Student: The target is the sigma factor-binding protein Crl from Plesiomonas shigelloides.

Its sequence: MLVLGQPRSKLIRKLTALGPYLRESQCLEQQFFFDCLAVCANPRLPTEKREFWGWWLELQADADRQALTYQYRFGFYDKNGDWLEKPLPDKTIADEVHNTLRVFYPRLRQLLHSLEIELQPAPGVCGIDLNTAA

The starting nanobody: QVQLVESGGGLVQAGGSLRLSCAASGFTISSAFLAWYRQAPGKEREWVAAIYTRSNTIKYADSVKGRFTISRDNAKNTVYLQMNSLKPEDTAVYYCYVSTLLEYWGQGTQVTVSA

Structure prediction before any mutation:
Amino acid sequence: MLVLGQPRSKLIRKLTALGPYLRESQCLEQQFFFDCLAVCANPRLPTEKREFWGWWLELQADADRQALTYQYRFGFYDKNGDWLEKPLPDKTIADEVHNTLRVFYPRLRQLLHSLEIELQPAPGVCGIDLNTAA
Amino acid sequence: QVQLVESGGGLVQAGGSLRLSCAASGFTISSAFLAWYRQAPGKEREWVAAIYTRSNTIKYADSVKGRFTISRDNAKNTVYLQMNSLKPEDTAVYYCYVSTLLEYWGQGTQVTVSA
């Protein structure tokens, strides 16, 4: 299966190499899914009870634009790994969580550009500025 | 204890309908990745339908588009697969799959479609 002119298996391998964030079992057809457990809410808890502030990011192919469009949300992963869309609780946590995505995004964009694939926001995406070009 | 329990399988004639259910306990499905897979005898397990609950995106395999509908009821913590216009090639064991940060599989429910 090709995704924007690239073998899907090749694209999966390259996306996996960007970091530990790709959830391959949730990448169906031309859609790719990432999540990040960015900041532990209470590191004093036992590992199995720890909860995290973080994000998810979804890519969807758009052949007309030769692009993957992205959508993302910031929020909370509870001790069961369940996602809750909650406001980040303070500036320190927000800055750390935002920074993980700001570090990841340019690496994703550079990888996709090397494959002649554009990376563009999905319609209606609102959040922090991830794009270095005005 | 974490469990996924499928039900609603059985024997049905071609052109008929079945509704599969998958009840989850020990965790919540409201923000999980939800899917149905199936496995026919001698074949590899294949994806059938999925819900990305966080983005509200629904996907179907080409072989079932227009005939199957995946849905969920968060209050009952249950995922459904409505199967219409069933064909003999839909005969398989159907598995519920739920992924949070962990992956959970059901035991499977047999669906048999006779000519």
């Amino acid at each position: 299966m090709l995704v924007l002119g690239q073998p899907r298996s090749k694209l999966i391998r390259k996306l996996t190499a960007l970091g530990p964030y790709l959830r391959e079992s949730q990448c169906l057809e031309q859609q790719f899914f990432f999540d990040c457990l960015a900041v532990c809410a209470n590191p004093r808890l036992p590992t199995e009870k720890r909860e995290f502030w973080g994000w998810w990011l979804e890519l969807q192919a758009d052949a007309d634009r030769q692009a993957l469009t992205y959508q993302y949300r910031f929020g909370f992963y509870d001790k069961n790994g369940d996602w809750l869309e909650k406001p980040l609780p303070d500036k320190t946590i927000a800055d750390e969580v935002h920074n993980t995505l700001r570090v990841f995004y340019p690496r994703l964009r550079q990888l996709l550009h090397s494959l002649e694939i554009e990376l563009q926001p999905a319609p209606g995406v609102c959040g922090i500025d991830l794009n270095t070009a005005a | 204890q974490v469990q996924l329990v499928e039900s609603g399988g059985g024997l049905v004639q071609a052109g008929g309908s079945l509704r599969l259910s998958c009840a989850a306990s020990g965790f919540t499905i409201s923000s999980a990745f939800l899917a149905w897979y199936r496995q026919a005898p001698g074949k590899e397990r294949e994806w059938v339908a999925a819900i990305y609950t966080r983005s509200n995106t629904i996907k179907y395999a080409d072989s079932v588009k227009g005939r199957f509908t995946i849905s969920r009821d968060n209050a009952k913590n249950t995922v459904y697969l409505q199967m219409n216009s069933l064909k003999p090639e839909d005969t398989a064991v159907y598995y519920c799959y739920v992924s949070t940060l962990l992956e959970y599989w059901g035991q499977g429910t047999q669906v048999t479609v006779s000519a």

Tutor: Every structure and binding effect we discuss is predicted by computation, not measured.

Student: Numbering sequentially along each chain, what does p.Ala50Gly + p.Ser99Thr do to the nanobody?

Tutor: Predicted binding is weaker, so the starting design remains the parent. There, binder Ser99 in CDR3 hydrogen-bonds to target Gln26, and Ala50 in CDR2 grazes target Leu28. The mutant cannot be placed reliably, and neither swap can be blamed alone.

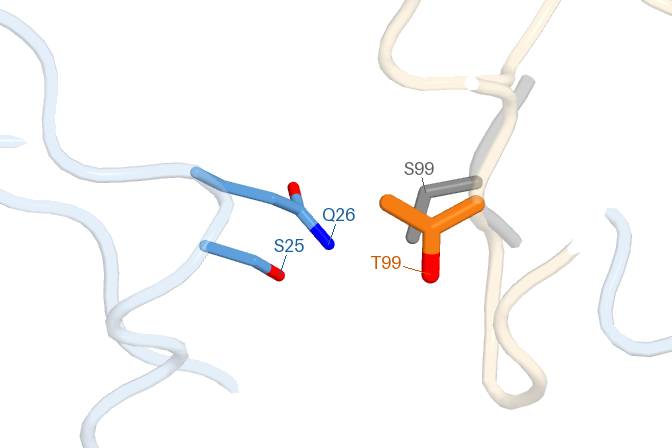
The p.Ser99Thr swap beside target Ser25 and Gln26, with the old side chain gray, the new one orange and target residues blue. Each close-up shows one of several predicted models, with close polar atoms joined by dashes; the description keeps to bonds found in a majority of the models.

Student: What about p.Tyr52Asn, in CDR2?

Tutor: This mutant is predicted to bind better and becomes the parent. The tyrosine lies against target Gln26, Leu28, Gln31 and Phe33 and hydrogen-bonds to the Gln26 backbone. Asparagine keeps only the Phe33 contact, and binder Trp47 leaves target Glu29. However, binder Arg54 gains a salt bridge to target Asp35, binder Thr57 a hydrogen bond to target Glu58, and binder Ala50 closer contact with target Leu28. The smaller side chain may let the loop settle against the target's strands.

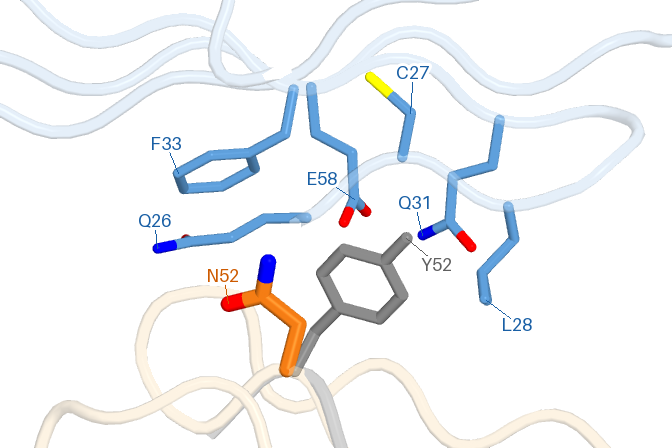
The p.Tyr52Asn swap among target Gln26, Leu28, Gln31, Phe33 and Glu58.

Student: And p.Asn52Ile + p.Arg54Ala, in the same loop?

Tutor: Predicted binding is far weaker, and the parent stays. Binder Asn52 touches target Phe33, while binder Arg54 pairs with target Asp35, hydrogen-bonds to Gln26 and Tyr77, and rests on Phe33, Trp56 and Trp83. Alanine could hardly replace that network, but the swaps come together and yield no dependable structure.

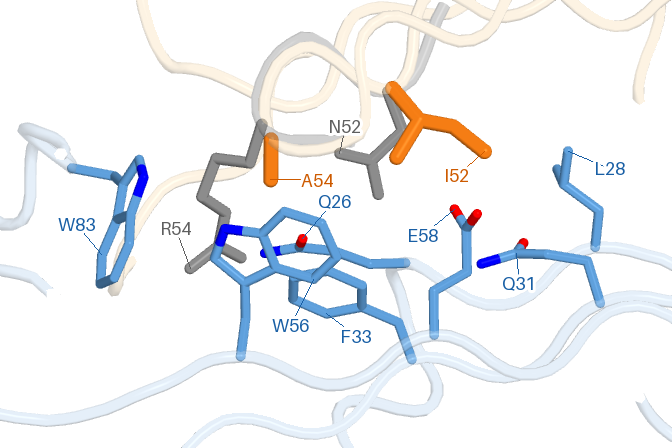
The p.Asn52Ile + p.Arg54Ala swaps near target Gln26, Phe33, Trp56 and Trp83.

Student: How does p.Ala50Phe + p.Ser55Arg fare?

Tutor: It is predicted to bind much worse and is dropped. In the parent's CDR2, Ala50 sits against target Leu28, and Ser55 touches target Trp56 while hydrogen-bonding to target Glu58. Either larger side chain might crowd the interface, though the mutant's placement is uncertain.

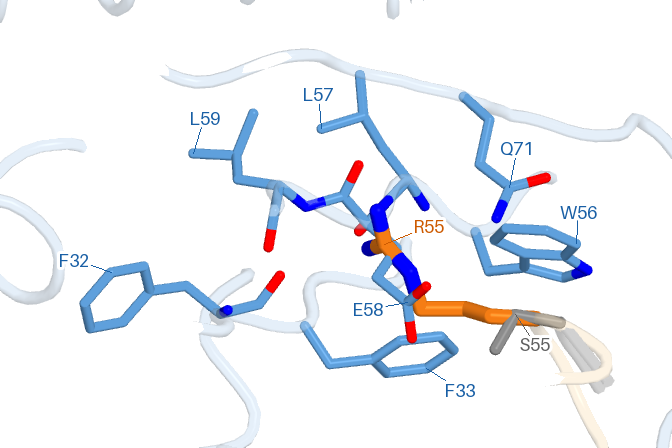
The p.Ser55Arg swap laid onto the parent's pose, near target Phe33, Trp56 and Glu58.

Student: What happens with p.Leu102Tyr, in CDR3?

Tutor: Predicted binding is stronger, making this the new parent. Neither leucine nor tyrosine touches the target consistently. Binder Arg54 now also nestles against target Asp35, but the contacts do not explain how the swap helps.

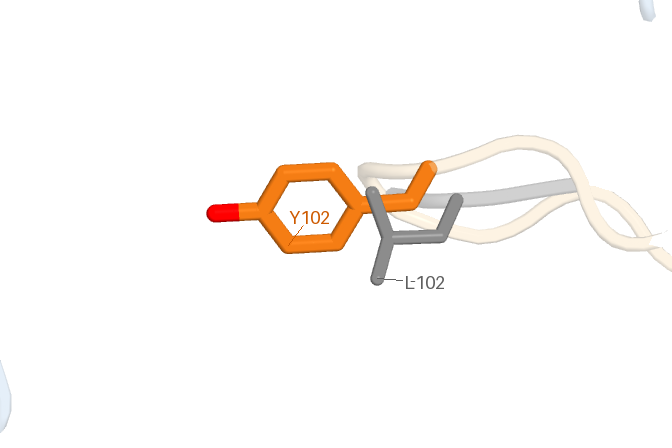
The p.Leu102Tyr swap, with no target residue close enough to be drawn.

Student: And p.Phe33Tyr + p.Thr53Ser + p.Asn56Gly?

Tutor: The mutant is predicted to bind better, and all three swaps carry forward. In CDR1, binder Phe33 touches target Gln26 and Leu28, whereas tyrosine touches only Gln26. CDR2 positions 53 and 56 have no lasting target contact before or after. The gain has no evident cause, and no single swap earns the credit.

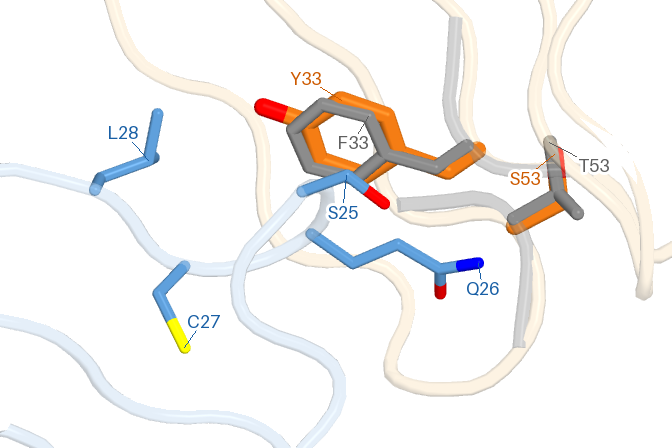
The p.Phe33Tyr + p.Thr53Ser swaps, with target Ser25 through Leu28.

Student: What does p.Tyr33Ser + p.Ser55Asn + p.Leu101Tyr give?

Tutor: Much weaker predicted binding, so the parent stands. Three binder contacts are at stake: Tyr33 with target Gln26, Ser55 with target Trp56 and Glu58, and CDR3's Leu101 with target Gly81. Without a trustworthy model of this complex, we cannot tell which survive or which swap matters most.

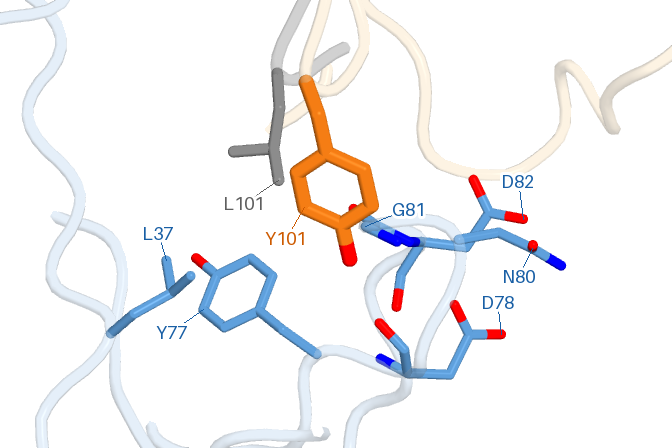
The p.Leu101Tyr swap laid onto the parent's pose, near target Leu37, Tyr77 and Gly81.

Student: How about p.Tyr33Leu?

Tutor: It is predicted to bind worse, so tyrosine stays. Leucine still touches target Gln26, but other contacts shift. Binder Ser99 trades its hydrogen bond to target Gln26 for one to the Ser25 backbone. Binder Ser31 and Lys59 lose their packing against target Trp83 and Leu28 respectively, although binder Trp47 regains target Glu29. An aromatic ring here may help hold the nanobody's orientation.

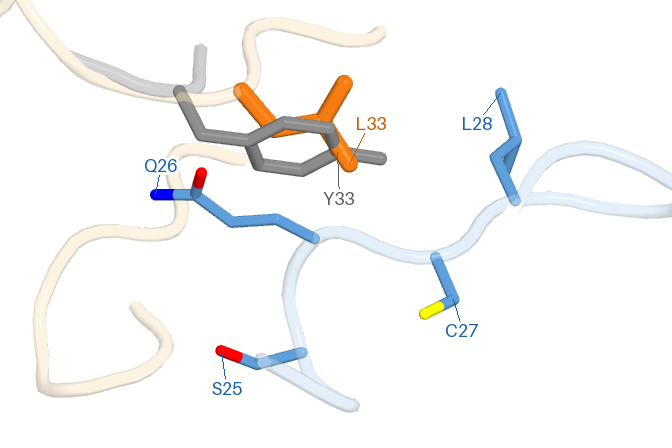
The p.Tyr33Leu swap beside target Ser25 through Leu28.

Student: What is the effect of p.Ser55Asp?

Tutor: Predicted binding is far weaker, and the swap is discarded. Serine's hydroxyl can donate a hydrogen bond to target Glu58, whereas aspartate brings a larger, negatively charged group. Repulsion or crowding is plausible, but no reliable complex emerges to show either.

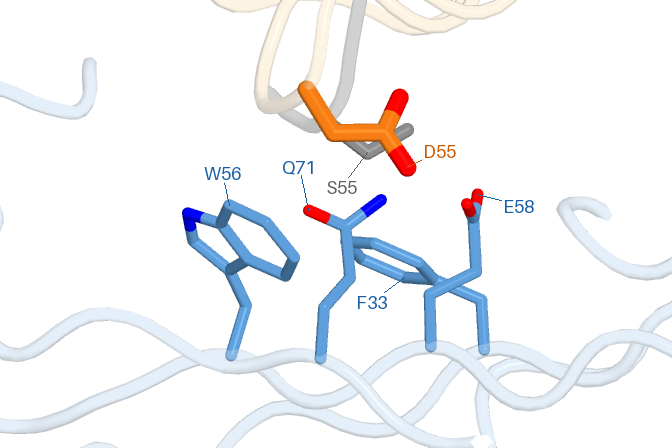
The p.Ser55Asp swap laid onto the parent's pose, near target Trp56 and Glu58.

Student: And p.Arg54Leu?

Tutor: That mutant is predicted to bind far worse, so arginine is kept. No convincing binding position emerges. Leucine is hydrophobic enough for the target's aromatic rings, but it cannot form arginine's salt bridge to target Asp35 or its hydrogen bonds to Gln26 and Tyr77. Those polar links probably matter.

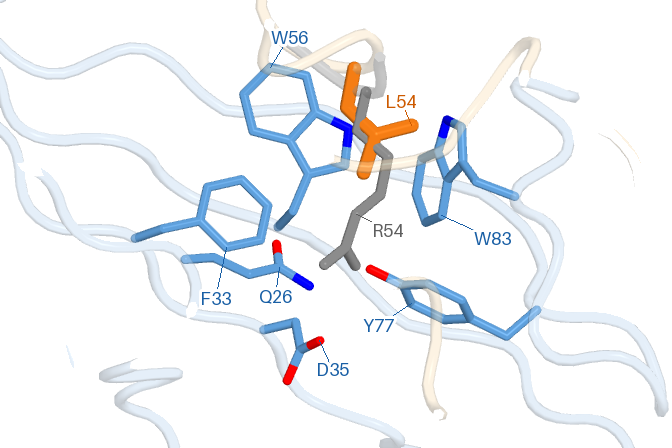
The p.Arg54Leu swap among target Gln26, Phe33, Asp35, Trp56, Tyr77 and Trp83.

Student: What about p.Ser55Arg on its own?

Tutor: Predicted binding is much weaker, leaving the parent unchanged. A positive charge might seem to suit target Glu58, yet the mutant finds no well-defined fit. Since both charges do poorly, the space serine occupies beside target Trp56 may simply be tight.

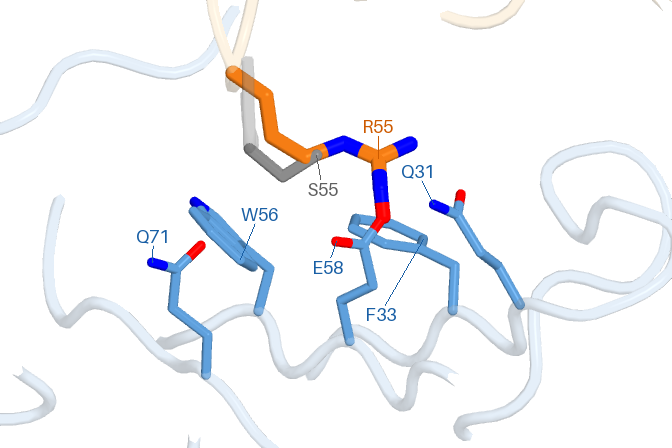
The p.Ser55Arg swap near target Phe33, Trp56 and Glu58.

Student: How does p.Glu103Trp, in CDR3, turn out?

Tutor: It is predicted to bind much worse and is set aside. The parent's glutamate touches and hydrogen-bonds to target Ser25. A bulky indole may not fit beside that loop, though the new contacts cannot be read with confidence.

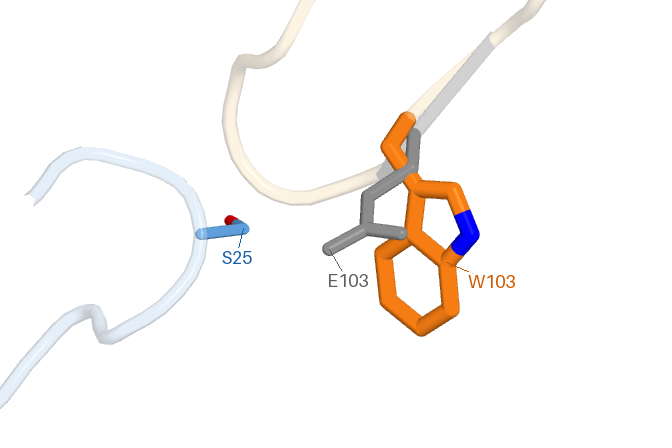
The p.Glu103Trp swap laid onto the parent's pose, beside target Ser25.

Student: And p.Ser55His?

Tutor: Predicted binding is far weaker, so serine remains. Histidine can form hydrogen bonds, but its ring needs more room than serine does by target Trp56 and Glu58. The mutant's arrangement is unresolved, so crowding is again an inference.

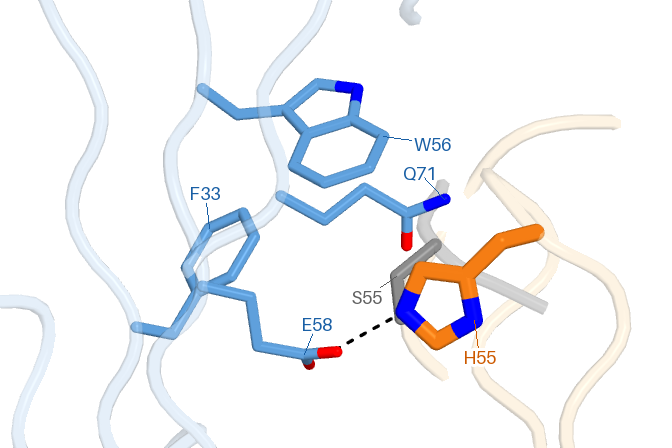
The p.Ser55His swap near target Phe33, Trp56, Glu58 and Gln71.

Student: What comes of p.Arg54Tyr?

Tutor: The mutant is predicted to bind far worse and is not kept. Tyrosine could in principle stack with target Trp56 or Trp83 and donate a hydrogen bond, yet no credible complex results. Like leucine, it lacks the positive charge for target Asp35, which suggests this site needs arginine's combination of charge, reach and hydrogen bonding.

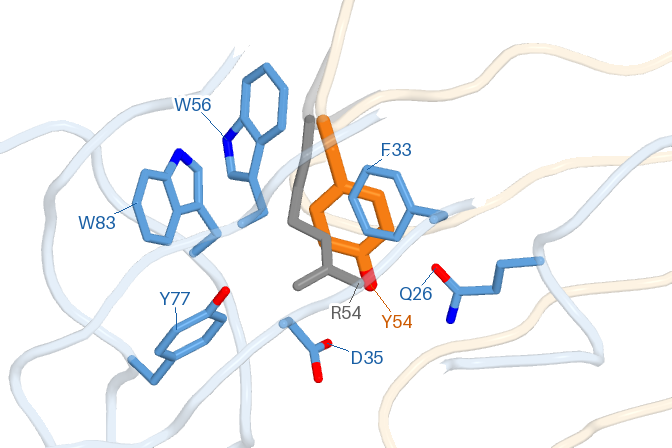
The p.Arg54Tyr swap laid onto the parent's pose, among target Asp35, Trp56, Tyr77 and Trp83.

Student: What about p.Thr100Asn + p.Glu103Thr, in CDR3?

Tutor: Predicted binding is stronger, and this becomes the parent. Where binder Thr100 only brushes target Gln26, Asn100 makes a backbone hydrogen bond to it. Binder Thr103 gives up glutamate's hydrogen bond and scarcely reaches target Ser25, but binder Tyr97 gains a bond to that serine's backbone. The swaps' contributions cannot be separated. Still, glutamate appears replaceable, which fits bulk being the trouble with tryptophan.

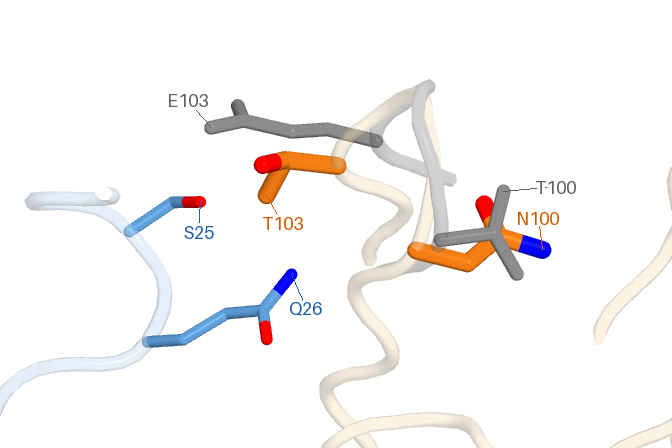
The p.Thr100Asn + p.Glu103Thr swaps beside target Ser25 and Gln26.

Student: Which design comes out best overall?

Tutor: This one, carrying p.Phe33Tyr + p.Tyr52Asn + p.Thr53Ser + p.Asn56Gly + p.Thr100Asn + p.Leu102Tyr + p.Glu103Thr. It is predicted to bind far better than the start, with a confidently modelled interface.

Its sequence: QVQLVESGGGLVQAGGSLRLSCAASGFTISSAYLAWYRQAPGKEREWVAAINSRSGTIKYADSVKGRFTISRDNAKNTVYLQMNSLKPEDTAVYYCYVSNLYTYWGQGTQVTVSA

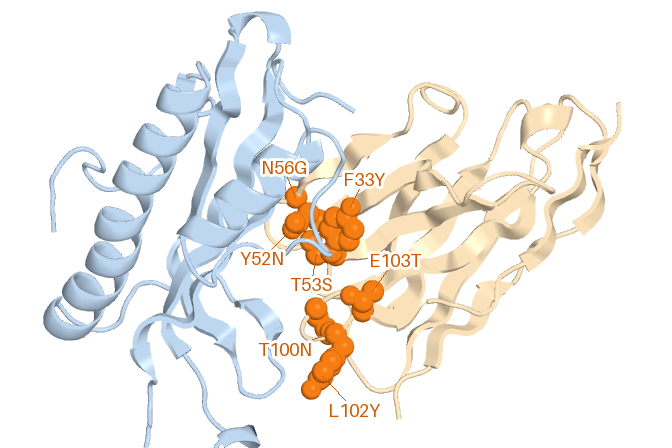
The whole final complex, with the target pale blue, the binder pale orange and side chains that differ from the start as orange spheres.

Student: So what does Crl want from a binder?

Tutor: The predictions favor a CDR2 built around Arg54, which pairs with target Asp35 amid aromatic rings, and a small Ser55, which bonds to target Glu58. At binder position 52 they prefer compact asparagine to tyrosine, and at 33, tyrosine to leucine. Binder Tyr102 is also favored, for unclear reasons.

Around that core, the favored design uses polar groups: binder Tyr97, Ser99 and Asn100 bond to the target's Ser25–Gln26 loop, binder Thr28 and Ser31 to target Asp82 and the Trp83 backbone, and binder Thr57 and Lys59 to target Glu58 and Gln60. The predictions argue against replacing the binder's Arg54, enlarging or charging its Ser55, or putting a ring as bulky as tryptophan's at position 103.